How can a small helical protein hold a surface that mixes exposed hydrocarbon with acids and hydroxyls? Nonpolar groups gain from being covered, while polar groups need partners to replace the water they lose. This site on a glyoxalase from Tessaracoccus has both, and the design is a 91-residue minibinder. Every structure and outcome below is computed by a model, not measured.

Target sequence: MRIAMVSIHVTEPAHAYRFYTEVLGFETSLALPESDVFVVNAPGQDLGLLLEPSDSALGEEYRSGLRAAGIPVLVMSTDTLFSDIERLRAEGVHFVGDVFRDASGEAINFSDSVGNLIQLHQGAL

Starting binder: MSRERLRREIRRDIALARVVGGPEVDPDVIELLSSFLAHGRLDADPEDEDEIIAELEAALERLEREPGGSADLIEAVEALIEFFREQRRRR

Predicted structure:
């Protein structure tokens, strides 16, 4: 079994689509701008990320609850944490807190600008 | 089924059909289905309901004839047909 698709709730799907593709470098699986339907995937990863509008009571409660609790909706893995931080800062990405370390490696959180926190994590090697 | 739940299900069916089936999955049916997520087509006037049902039935017939037709797209079209048939019955 493989995970084919997951969804996250975002405040503005079209803005989320631009952030994930233009800033994070994700690829487009589906873009229907008139209908606010967007699916993206990380380069070389066979996993769709559906950028769902948080316009239902359940979706908004879930998204805003995670955000208020400081819980990242996603964890992204990288081999080049500090150069990614430099690039993303230069693109205007808002980082939340400092780089932190534990037994699993090093990580930092950032805002996806559409109502979520994302964790960027580099494993210990 | 509420309109909000139906929109969410259609969106997920379109997305899953594209992720599993790739870029060549029936783009005309995907565009038809996506039109019900925009511009209030789920709130269509009663006089338009028969035309909408006929359009959806034609799409369903095409999907069922095609080798490898997406089960997710078929389910979405069927859900819309039942939605509009139920709306018509309640009048």
């Amino acid at each position: 079994m493989r995970i084919a698709m997951v969804s996250i709730h975002v405040t503005e799907p079209a803005h989320a689509y631009r952030f994930y593709t233009e800033v994070l470098g994700f690829e487009t699986s589906l873009a229907l701008p008139e209908s606010d339907v967007f699916v993206v995937n990380a380069p070389g990863q066979d996993l769709g990320l559906l950028l769902e509008p948080s316009d239902s009571a359940l979706g908004e409660e879930y998204r805003s609850g995670l955000r208020a609790a400081g819980i990242p909706v996603l964890v992204m893995s990288t081999d080049t944490l500090f150069s990614d931080i430099e690039r993303l800062r230069a693109e205007g990405v808002h980082f939340v807190g400092d780089v932190f370390r534990d037994a699993s490696g090093e990580a930092i959180n950032f805002s996806d600008s559409v109502g979520n926190l994302i964790q960027l994590h580099q494993g210990a090697l | 089924m509420s309109r909000e739940r139906l929109r969410r299900e259609i969106r997920r069916d379109i997305a899953l059909a594209r992720v599993v089936g790739g870029p060549e999955v029936d783009p005309d049916v995907i565009e038809l289905l996506s039109s019900f997520l925009a511009h209030g087509r789920l709130d269509a006037d009663p006089e338009d309901e028969d035309e909408i049902i006929a359009e959806l039935e034609a799409a369903l017939e095409r999907l069922e004839r095609e080798p490898g037709g997406s089960a997710d797209l078929i389910e979405a079209v069927e859900a819309l047909i039942e939605f509009f048939r139920e709306q018509r019955r309640r009048r």

The binder's first helix lies across the target's strands, reaching Met5, Leu30, Val37, Leu50 and Glu52, while its second helix meets target Ser35. All mutations are in the binder, and each variant is built on and compared with the running best, initially the starting design.

Problem. What does L37I+E49I do, changing the second and third helices together?

Solution. The variant is more likely to bind, by the model, and becomes the running best. Ile37 rests against target Ser35 as Leu37 did, and position 49 makes no lasting contact before or after. Elsewhere, Arg11 and Arg18 gain hydrogen bonds to the target's backbone and Arg8 reaches target Ser56, while Arg11 leaves target Leu50 and Ser34 loses its backbone bond to target Ser35. The interface may have settled differently, but neither mutation can be credited alone.

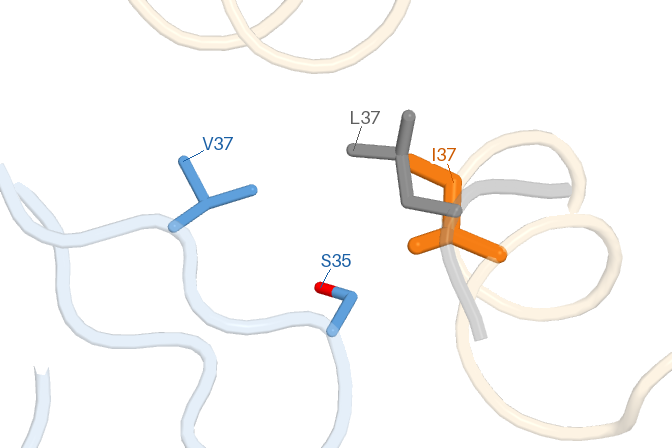
L37I near target Ser35 and Val37, with the old side chain gray, the new one orange and target residues blue. Dashes in these pictures mark polar contacts in a single prediction; the text follows the consensus of the predictions, so the two can differ.

Problem. How does R18F, an aromatic ring in the first helix, compare?

Solution. The model sees essentially no change, so Arg18 stays. Arginine hydrogen-bonds to the backbone of target Ser29 and lies against target Leu30. Phenylalanine covers both but cannot make that bond, and Ala38 loses touch with target Ser35. The added packing may roughly repay these losses.

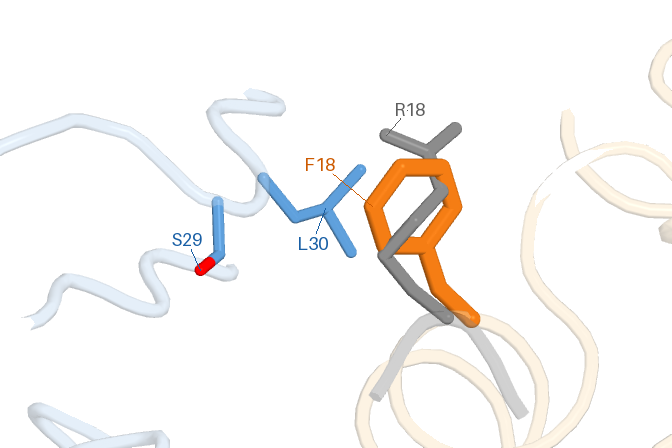
R18F beside target Ser29 and Leu30.

Problem. What follows from I37N, an amide facing target Ser35?

Solution. Binding becomes far less likely in the model. Asn37 still touches the serine, and Ser34 regains its backbone bond there, but Arg18 loses its bond to target Ser29 and Ala38 its contact with target Ser35. Covering an amide without giving it a partner is a plausible cost.

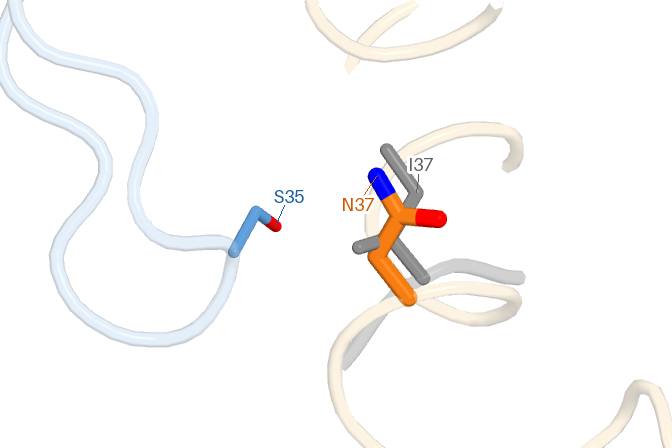
I37N beside target Ser35.

Problem. What about R8M+A15I, both in the first helix?

Solution. This pair is far less likely to bind, by the model, which cannot place the binder reliably. Arg8 had formed a salt bridge with target Asp55 and touched target Ser56, while Ala15 sat against target Met5 and Leu50. Methionine lacks the charge and isoleucine may crowd the strands; either could be responsible.

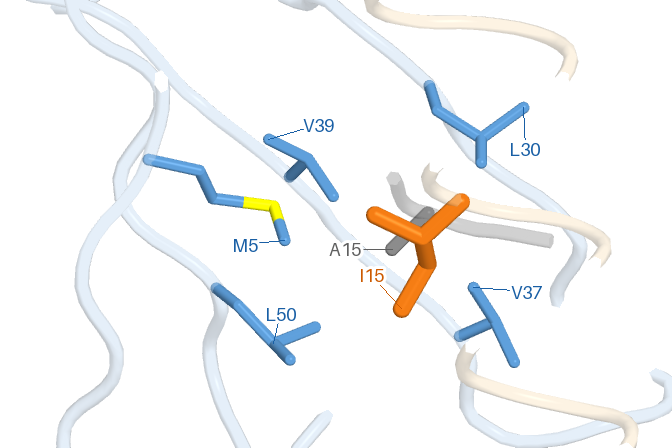
A15I among target Met5, Leu30, Val37, Val39 and Leu50.

Problem. How does the binder fare with I14M+A38E?

Solution. Its predicted chance of binding drops sharply, and no dependable complex emerges. Ile14 had only grazed target Leu30, Leu32 and Val37, whereas Ala38 lay against target Glu34 and Ser35. Setting one glutamate beside another could cause repulsion, though the methionine may also contribute.

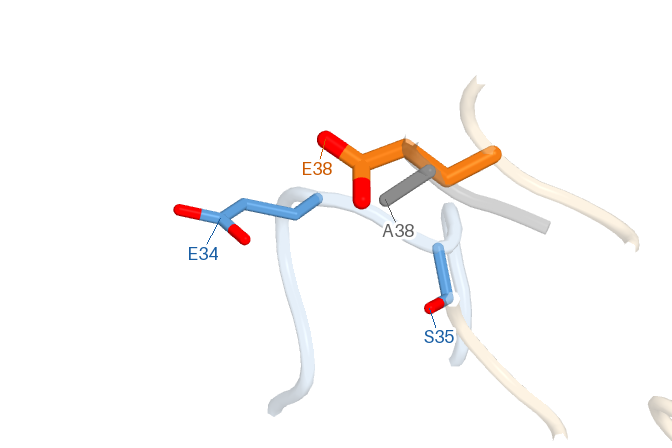
A38E beside target Glu34 and Ser35.

Problem. What is the effect of R12Y in the first helix?

Solution. By the model, this single mutation makes binding far less likely and leaves the binder's placement uncertain. Arg12 had formed a salt bridge with target Glu52. Neutral, rigid tyrosine cannot reproduce it, which suggests that the charge pair matters greatly, although the ring may also fit poorly.

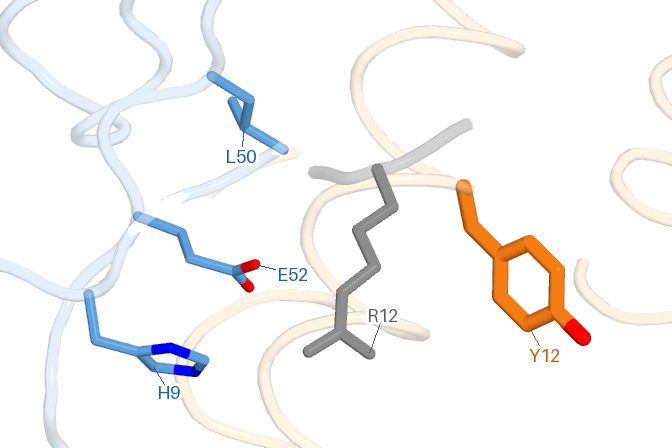
R12Y near target His9, Leu50 and Glu52, with the variant laid onto the earlier design's pose.

Problem. What does R18W do opposite target Ser29 and Leu30?

Solution. The model finds it more likely to bind, making it the running best. Trp18 covers both target residues, keeps the hydrogen bond to the Ser29 backbone and makes a further one to that serine, although Ala38 slips off target Ser35. Indole offers a broad ring and an NH donor, apparently combining what phenylalanine and arginine each supplied.

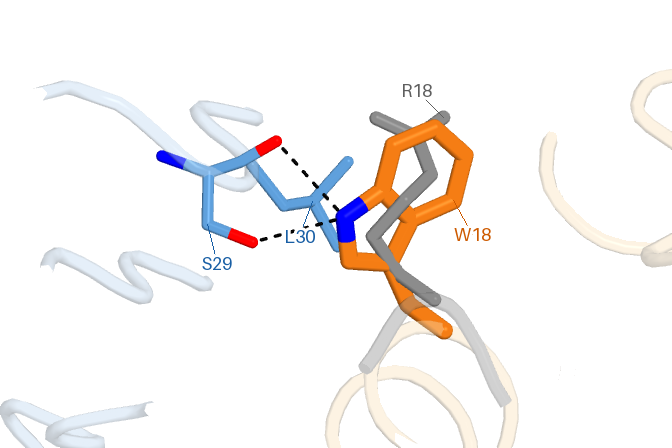
R18W beside target Ser29 and Leu30.

Problem. How does R8Y behave at the target's loop?

Solution. The variant is less likely to bind, by the model. Arg8 lay along target Asp55 and Ser56 and paired with the aspartate's charge; Tyr8 merely brushes target Glu52. This acidic spot seems better served by a long, flexible cation.

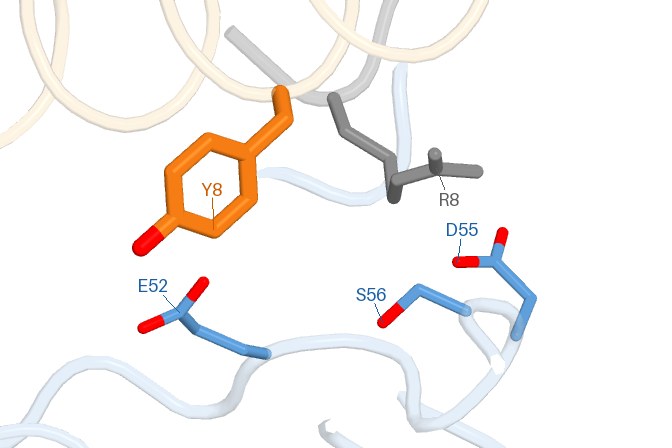
R8Y near target Glu52, Asp55 and Ser56.

Problem. What happens with R11H+A15M, one helical turn apart?

Solution. Modelled binding is far less likely, with no trustworthy arrangement of the chains. Arg11 had bonded to the backbone of target Ser35, rested on target Val37 and Pro53, and paired with target Asp55. Histidine is shorter and mostly neutral, while methionine needs more room than Ala15 beside target Met5 and Leu50. Their effects cannot be separated.

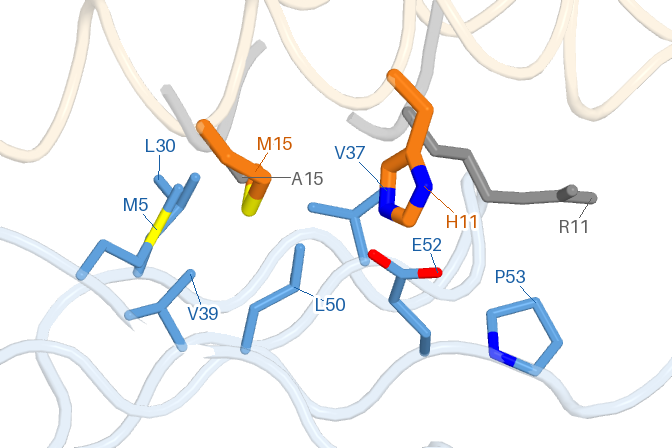
R11H+A15M among target Met5, Leu30, Val37, Val39, Leu50, Glu52 and Pro53.

Problem. What comes of W18F+I37D?

Solution. The model rates this variant far less likely to bind. Phe18 keeps only the contact with target Leu30, giving up the hydrogen bonds to target Ser29. Asp37 still touches target Ser35, but brings a negative charge near target Glu34. Arg11 also leaves target Pro53. Both mutations could plausibly contribute.

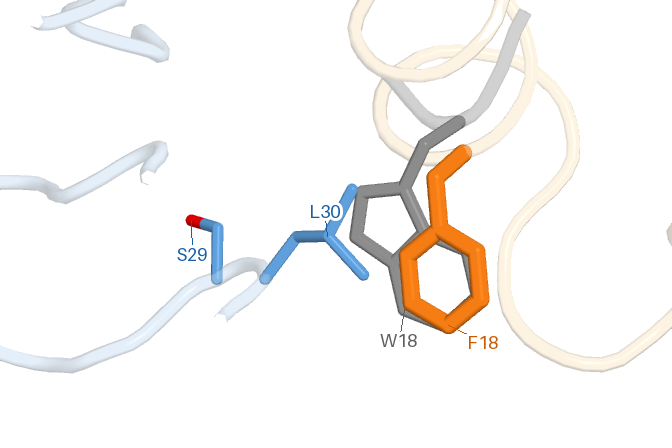
W18F beside target Ser29 and Leu30.

Problem. How does R8H+V19A, at opposite ends of the first helix's contact face, compare?

Solution. Binding is predicted to be far less likely, and the model settles on no reliable pose. Histidine probably cannot replace Arg8's salt bridge with target Asp55, and alanine offers less surface than Val19 laid against target Ala4 and Met5. How the loss divides between them is unknown.

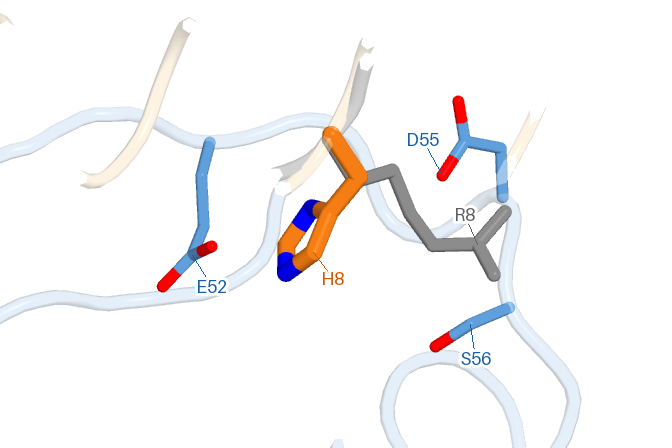
R8H near target Glu52, Asp55 and Ser56, with the variant laid onto the earlier design's pose.

Problem. What does the small hydroxyl side chain of R11S do?

Solution. It leaves the design less likely to bind, by the model. Ser11 only skims target Val37, whereas arginine also reached the target's Ser35 backbone, Pro53 and Asp55. The position seems to need both a long stem for packing and a polar tip.

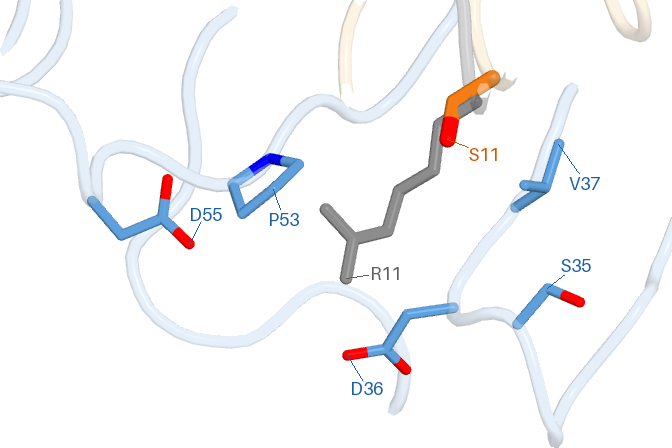
R11S near target Ser35, Asp36, Val37, Pro53 and Asp55.

Problem. What results from L16A+S34A, an alanine in each contacting helix?

Solution. This design is more likely to bind, by the model, and takes over as the running best. Ala16 hardly reaches target Met5, which Leu16 had pressed against. Ala34 keeps the backbone hydrogen bond to target Ser35 but lacks the hydroxyl's bond. Fewer contacts do not explain a gain, though relieved crowding or alanine's preference for helices might.

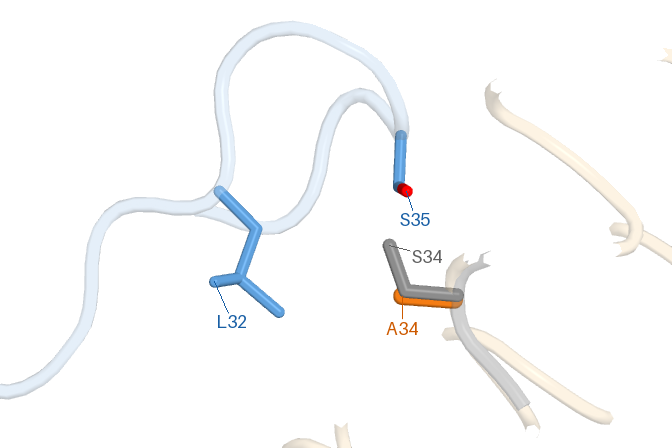
S34A near target Leu32 and Ser35.

Problem. What does the reversal A34S show?

Solution. The predicted likelihood of binding holds about level, and Ala34 stays. Serine restores its side-chain bond to target Ser35 without evident benefit, and both residues make the backbone bond. Because this variant retains Ala16, it points to L16A as the main source of the preceding gain.

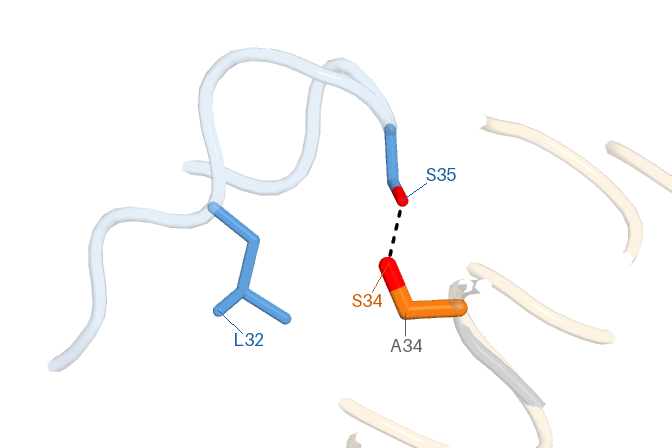
A34S near target Leu32 and Ser35.

Problem. How does A16S+H39K fare?

Solution. It is about as likely to bind, by the model, so the running best stands. Ser16 grazes target Met5 just as alanine did. His39, in the second helix, had only brushed target Glu34, and Lys39 finds no lasting partner. A nearby opposite charge evidently does not guarantee a salt bridge.

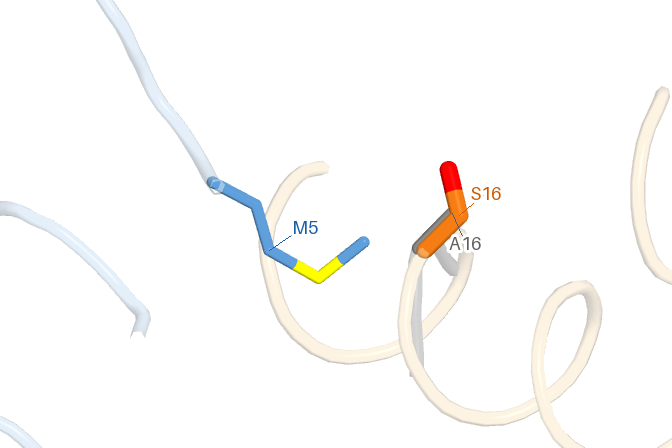
A16S near target Met5.

Problem. What does I37S do opposite the target's serine?

Solution. The model makes binding less likely. Ser37 trades isoleucine's packing on target Ser35 for a hydrogen bond, and Ala38 loses contact with target Glu34. Taken with the asparagine result, this suggests that nonpolar bulk serves better here than a polar group.

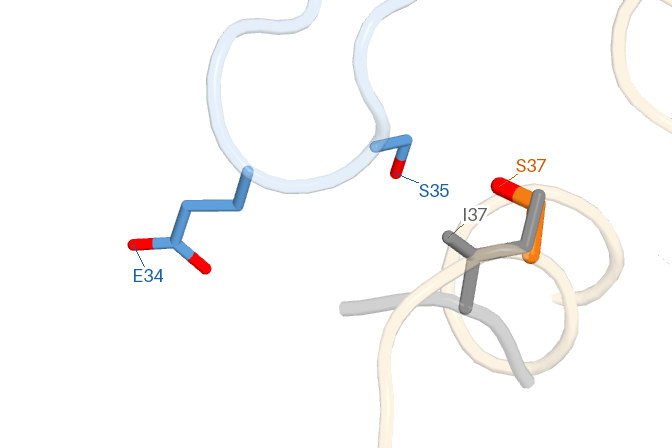
I37S beside target Glu34 and Ser35.

Problem. What is the effect of R8S+I37T?

Solution. The variant is less likely to bind, by the model. Ser8 abandons target Asp55 and Ser56 and just grazes target Glu52. Thr37 hydrogen-bonds to target Ser35, including its backbone, in place of isoleucine's packing. Arg12 gains packing on target Leu50 and Glu52, while Ala38 leaves target Glu34. The new contacts apparently fall short of the old, though neither mutation is isolated.

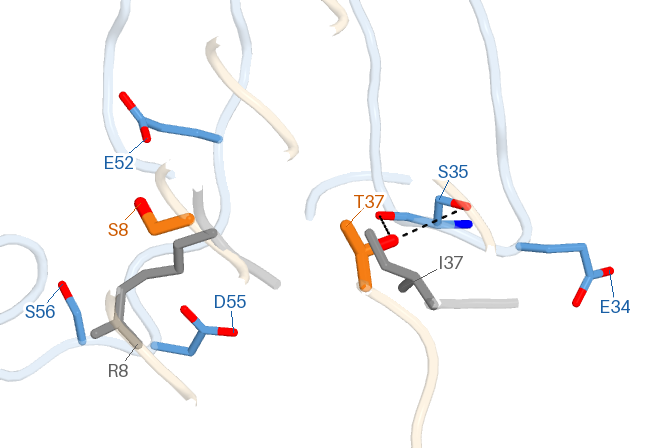
R8S+I37T near target Glu34, Ser35, Glu52, Asp55 and Ser56.

The overall best carries L16A+R18W+S34A+L37I+E49I. The model places it confidently and finds it far more likely to bind than the starting design.

Final binder: MSRERLRREIRRDIAAAWVVGGPEVDPDVIELLASFIAHGRLDADPEDIDEIIAELEAALERLEREPGGSADLIEAVEALIEFFREQRRRR

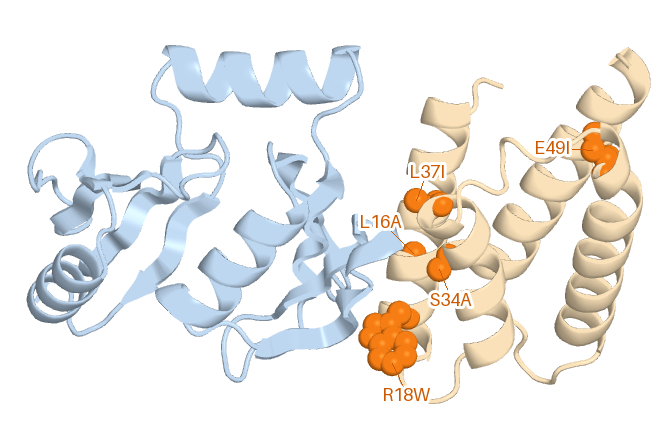
The final complex, with the target pale blue, the binder pale orange and side chains that differ from the start as orange spheres.

The predictions favor three arginines along the binder's first helix: Arg8 paired with target Asp55, Arg12 paired with target Glu52, and Arg11 bonding to the target's Ser35 backbone while lying across its Asp36, Val37 and Pro53. They also favor Trp18, a ring with a hydrogen-bond donor, at target Ser29 and Leu30, and nonpolar Ile37 against target Ser35. A small residue suits binder position 16, while position 34 bonds through its backbone and accepts alanine or serine.

Ala15 and Val19 cover the patch around target Met5, and Ala38 meets target Glu34. Keeping them is prudent, though they were changed only alongside other mutations. The model argues against neutral replacements for the arginines and polar residues at position 37, and, more tentatively, against bulk at position 15 or acids near target Glu34.